The binder covered a broad, mostly helical surface of a MerR HTH family regulatory protein from Halobacteriovorax, where exposed aliphatic side chains lay among charged and polar ones. All structures and binding outcomes described here came from computation, and none was measured.

Target sequence: MKIGELSKKTGVAASAIRYYEKMELLVPRRGDNGYRDYPIEAVELLNLISLAKDLGLSLNEIKTVAKVLATNNPNGKLRKQLEDKMLELDNQIKVIRKFQKNIRNLLDSNCPL

Starting binder sequence: SDSDEELSPTQKRLIELLAFAVLSIAAKKALRKEGLDALPAVIEREKMKVASKLSPAKREEFIRQVDRIYSIFRRYYG

Folding the sequences together gives this model.
Amino acid sequence: MKIGELSKKTGVAASAIRYYEKMELLVPRRGDNGYRDYPIEAVELLNLISLAKDLGLSLNEIKTVAKVLATNNPNGKLRKQLEDKMLELDNQIKVIRKFQKNIRNLLDSNCPL
Amino acid sequence: SDSDEELSPTQKRLIELLAFAVLSIAAKKALRKEGLDALPAVIEREKMKVASKLSPAKREEFIRQVDRIYSIFRRYYG
Repeated sequence: MKIGELSKKTGVAASAIRYYEKMELLVPRRGDNGYRDYPIEAVELLNLISLAKDLGLSLNEIKTVAKVLATNNPNGKLRKQLEDKMLELDNQIKVIRKFQKNIRNLLDSNCPL
Repeated sequence: SDSDEELSPTQKRLIELLAFAVLSIAAKKALRKEGLDALPAVIEREKMKVASKLSPAKREEFIRQVDRIYSIFRRYYG
């Protein structure tokens, strides 16, 4: 689908979609005529990026999570490339765990017993 | 009905957030501590640890969302 249709389906501005492409969070396919063509999976992915931002993740943090979750051939090169972000990951884990606890408490509030 | 078995839109959104949080923690633990080759096992452990604390209707939706979100990342970037 074209960027305009993707923007309409997701509510994400076309400028934000282009920025996510520049950040390598979106990878459009080029059609035979050279136009950008986004796969249907891009709709779900943009919704997931919005979800991650609601958790307080930066786009760089989302890229790190995405690269780890997508790994099919884990090796030391990927780990080494990400090693400089180790301290950030520890702080992010602490923040996400607190958020996770708060979400569970909200879900349980309708059934205190 | 007032039961937890019928999930409100707000509850479904919170469960999506919880599922993504679990996957984010699992990814970071695999990278930081357990190794990337352990990622599927780390996801399963973190998923089940949280699932055990949820009511049946919330647990079912949570597990479904973890698996759905994980599959999207693997399909798109894998």

The starting design was a minibinder of 78 residues with three helices. Its first helix ran past target residues L51 and L55 and along the stretch from L89 to L107, its second met target V68 and L69, and its third reached target L25, L45, L48 and A66. Each variant was compared with the parent sequence, meaning the best design up to that point, and all mutations were in the binder.

L18R, in the first helix, was predicted to be harmless but brought no gain. Arginine lay against target Q100, I103 and R104, as leucine had. Its long aliphatic stem probably stood in for the leucine, and placing a positive charge near R104 carried no evident net cost. The parent sequence was retained.

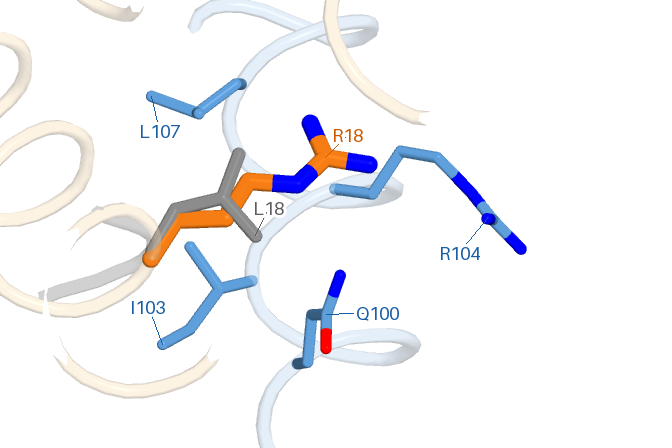
L18R beside target Q100, I103, R104 and L107, with the old side chain in gray, the new one in orange and target residues in blue. Dashes in these pictures mark polar contacts in a single prediction; only those that persist from model to model count as bonds in the text.

L18Y was likewise predicted to be tolerated. Tyrosine kept the same three neighbors and added a hydrogen bond to target R104, without improving on the parent sequence, so it was not adopted. The position appeared to accept quite different large side chains.

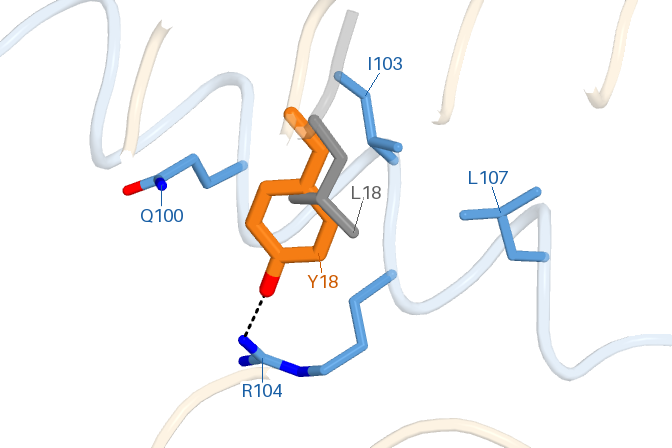
L18Y with target Q100, I103, R104 and L107.

The double mutation A21V/F73S was predicted to be severely damaging and was discarded. In the first helix, valine added target I96 and Q100 to alanine's contact with L55. In the third, phenylalanine had rested on target L48, A66 and L69, whereas serine reached only L69. A small polar residue may have left this hydrophobic patch underfilled, although the two mutations were not tested separately.

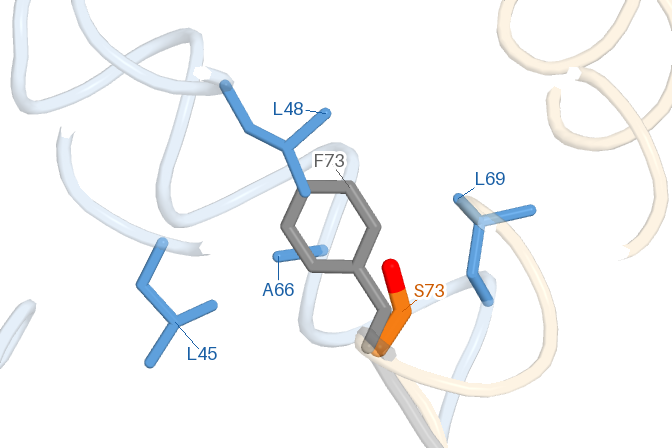
F73S, one mutation of the pair, with target L45, L48, A66 and L69.

R13S was predicted to bind more weakly and was also dropped. The arginine, early in the first helix, had lain against target L51 and formed a salt bridge with target D54. Serine made no lasting contact with the target, presumably because it lacked both the reach and the charge.

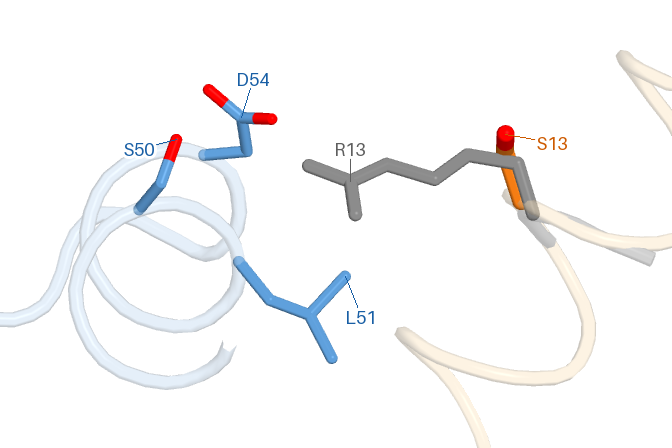
R13S near target S50, L51 and D54.

L31E gave a poorer predicted binder, and the leucine stayed. Late in the first helix, it had nestled among target V68, R79, L82 and L89, of which glutamate kept only V68. The binder also shifted on the target, and distant contacts made by binder Q11 and L14 were lost. A carboxylate seemed ill suited to this largely hydrophobic pocket.

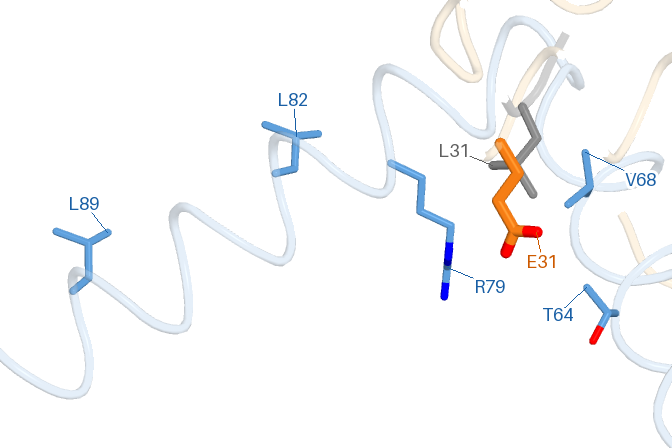
L31E among target T64, V68, R79, L82 and L89.

F20I was predicted to be helpful. Phenylalanine, midway along the first helix, had touched target A52 and L55; isoleucine preserved both contacts and added target L51. The compact, branched side chain may have fitted this aliphatic surface better than a flat ring, though contacts elsewhere changed too. This variant became the parent sequence.

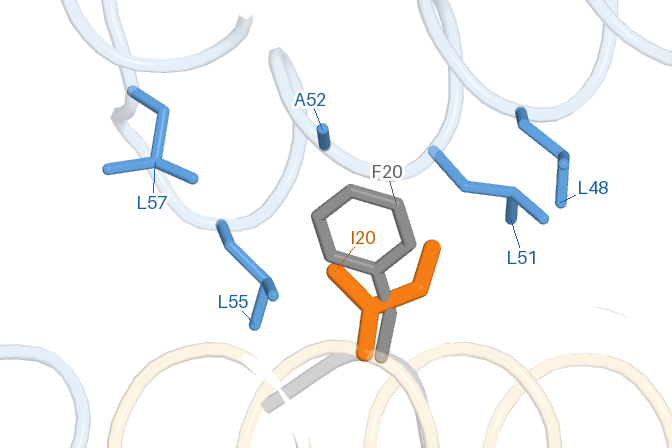
F20I against target L48, L51, A52, L55 and L57.

I72V, in the third helix, was expected neither to help nor to hurt. Valine still met target E44 and L48, suggesting that the extra carbon of isoleucine mattered little. A new salt bridge between binder R75 and target E44 brought no overall benefit, and the mutation was not kept.

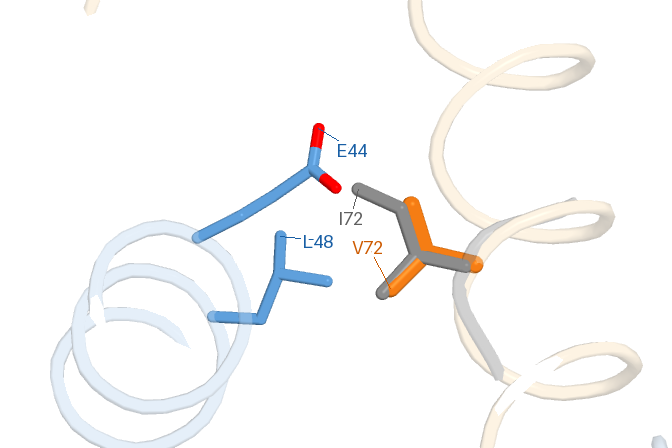
I72V next to target E44 and L48.

L14A/I72V was predicted to be harmful and was rejected. Valine again preserved the contacts at position 72. In the first helix, however, L14 had sat against target I103, L106 and L107, while alanine only grazed I103, L107 and L113. Since I72V alone had been neutral in the same parent sequence, the loss most likely arose from removing hydrophobic bulk at position 14.

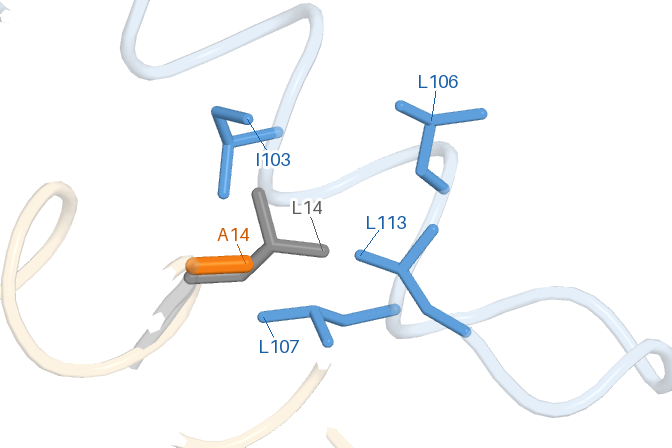
L14A with target I103, L106, L107 and L113.

L31M left predicted binding essentially unchanged. In the current parent sequence the leucine contacted target V68, L82, E83 and M86, and methionine retained all four. Unlike glutamate, a flexible nonpolar side chain could apparently fill the pocket, but it offered no advantage and was not carried forward.

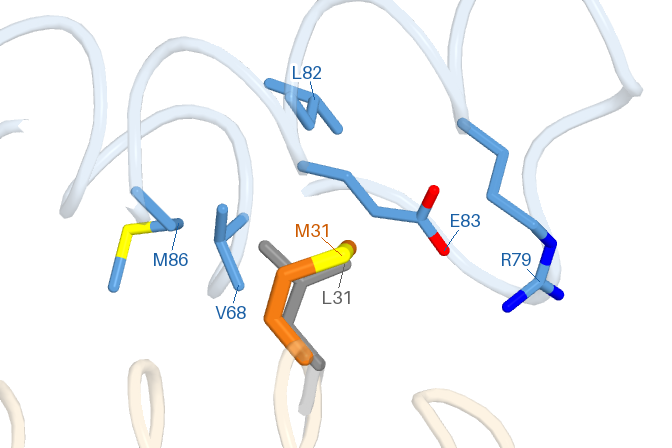
L31M among target V68, R79, L82, E83 and M86.

R68E was expected to hurt binding. The arginine, in the third helix, had formed a salt bridge with target E44, and the mutation put two negative charges close together instead. Exchanging attraction for repulsion was the likely cause, and arginine was retained.

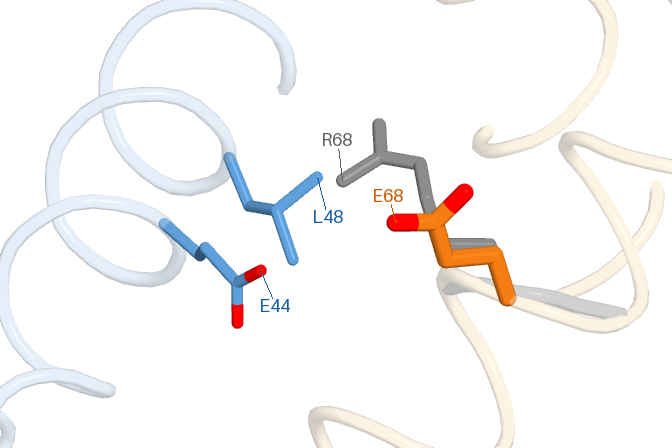
R68E near target E44 and L48.

R13K was predicted to be tolerated, with no gain, and the parent sequence stood. Lysine reproduced both the packing on target L51 and the salt bridge with D54. Taken with the serine variant, this suggested that a long, positively charged side chain suited the position, whether arginine or lysine.

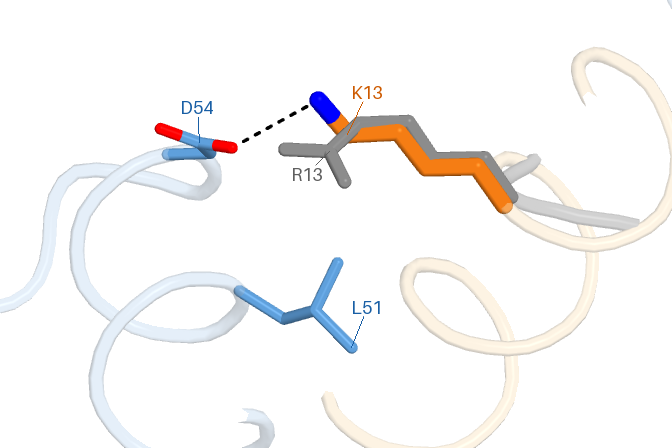
R13K beside target L51 and D54.

Y77H was predicted to bind far more weakly and was set aside. At the end of the third helix, tyrosine had hydrogen-bonded to the backbone of target L25 while lying against L25, L45 and A66. Histidine kept only the packing on L25. Its shorter, more polar side chain probably could neither reach the backbone nor cover the adjacent hydrophobic surface.

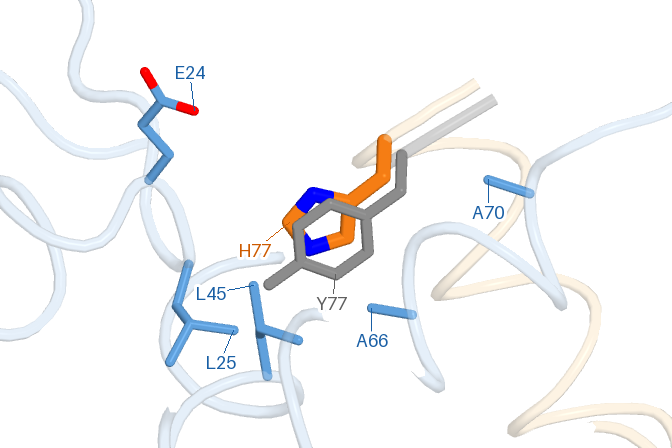
Y77H with target E24, L25, L45, A66 and A70.

L17F/L31I, both in the first helix, produced a much poorer predicted binder and was not pursued. Phenylalanine added target D54, F99 and I103 to leucine's contacts with L51 and L55, but the salt bridge from binder R13 to D54 disappeared. At position 31, isoleucine kept target L82, E83 and M86 and lost V68. Crowding by the ring or a poor fit of the β-branched residue could have been responsible, and the pair did not distinguish between them.

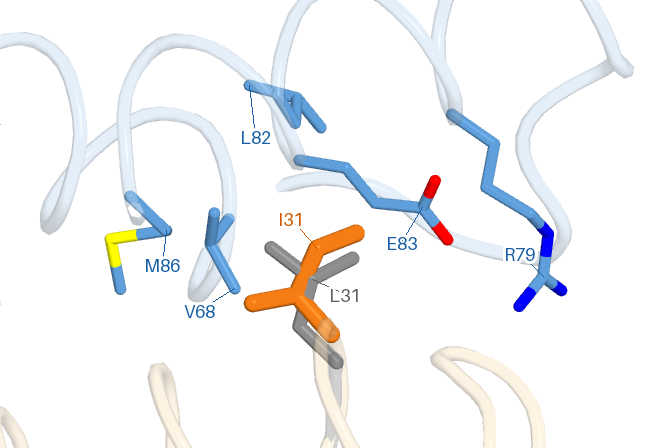
L31I, one mutation of the pair, with target V68, R79, L82, E83 and M86.

S24R/R74Q was predicted to be strongly damaging, leaving the parent sequence in place. In the first helix, arginine exchanged serine's contact with target V65 for packing on L57 and a salt bridge with E61. In the third, R74 had hydrogen-bonded to target N72 and the backbone of L69, whereas glutamine only brushed that region. Binder I20 and A27 also lost contacts. Either the lost hydrogen bonds or the added bulk at position 24 may have outweighed the new salt bridge.

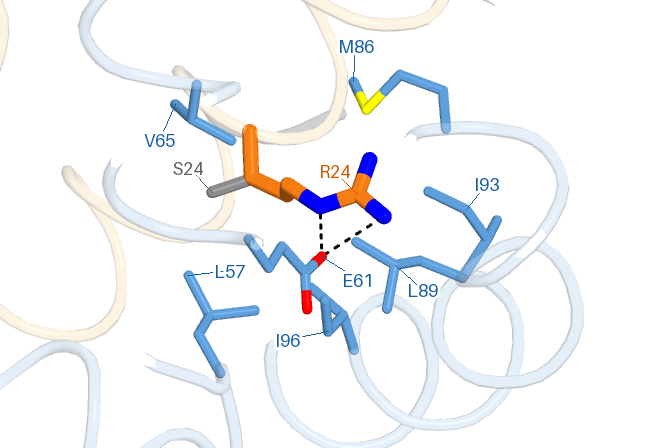
S24R, one mutation of the pair, with target L57, E61, V65, M86, L89, I93 and I96.

A21S was predicted to bind more tightly. Serine maintained alanine's contact with target L55 and added a hydrogen bond to target Q100, while binder K28 traded a salt bridge with target D90 for one with E61. The hydroxyl plausibly supplied a polar partner with little extra bulk. The mutation joined F20I in the parent sequence.

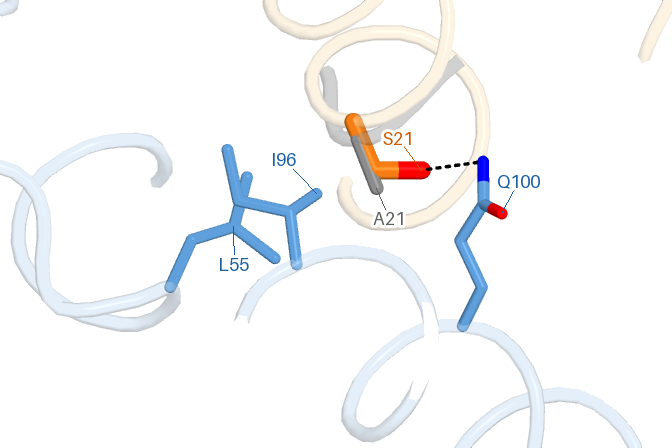
A21S with target L55, I96 and Q100.

K49Y/F73M was predicted to be advantageous, and both mutations were carried forward. In the second helix, K49 had stood near the positively charged target R97; tyrosine removed that pairing but made no persistent target contact of its own. Methionine at position 73 kept target A66 and L69, which serine had not fully done, and gave up L48. Binder L31 also gained contacts with target R79 and L89. Relief of repulsion or a better fit of the flexible methionine might explain the gain, but neither mutation was tested alone.

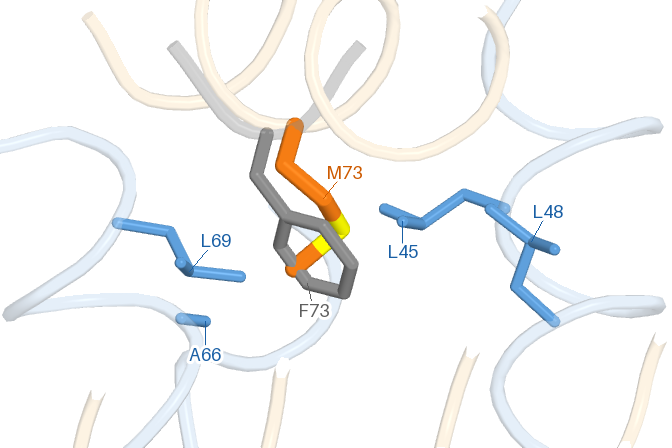
F73M, one mutation of the pair, with target L45, L48, A66 and L69.

R32H was predicted to be harmful and was not adopted. Histidine, late in the first helix, preserved the backbone hydrogen bond to target R79 and the packing on L89 and D90, and also touched M86. It lost arginine's salt bridge with D90, however, probably the important change, since histidine is shorter and largely uncharged at neutral pH.

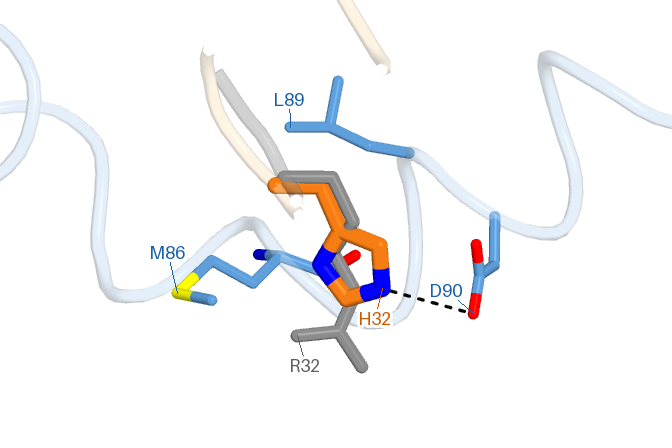
R32H beside target M86, L89 and D90.

The best design overall carried F20I/A21S/K49Y/F73M. It was a far better predicted binder than the starting design, and its interface was modelled with confidence.

Final binder sequence: SDSDEELSPTQKRLIELLAISVLSIAAKKALRKEGLDALPAVIEREKMYVASKLSPAKREEFIRQVDRIYSIMRRYYG

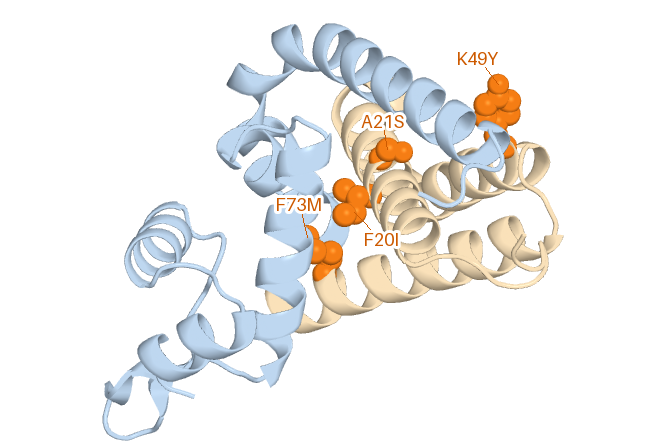
The final complex, with the target in pale blue, the binder in pale orange and side chains that differ from the start as orange spheres.

Taken together, the predictions favored well-fitted nonpolar side chains across the target's hydrophobic patches: leucine at binder position 14 against target I103, L106 and L107, isoleucine at 20 against target L51 and A52, and leucine or methionine at 31 near target V68 and L82. Tyrosine at 77 combined packing with a hydrogen bond to the target backbone, and serine at 21 provided a small partner for target Q100. Methionine at 73 and tyrosine at 49 were favored only as a pair, while positions 18 and 72 accepted the substitutions tried.

Around these patches, the predictions favored arginine at binder positions 32 and 68, opposite target D90 and E44. They also favored a long basic residue at 13 by target L51 and D54, although that salt bridge was absent from the final model. They disfavored shortening the side chains at 13, 14 or 77, placing an acid at 31 or 68, and removing the charge at 32. Added contacts were no guarantee of better predicted binding, since variants that gained them at one position while losing established ones at another could fare much worse.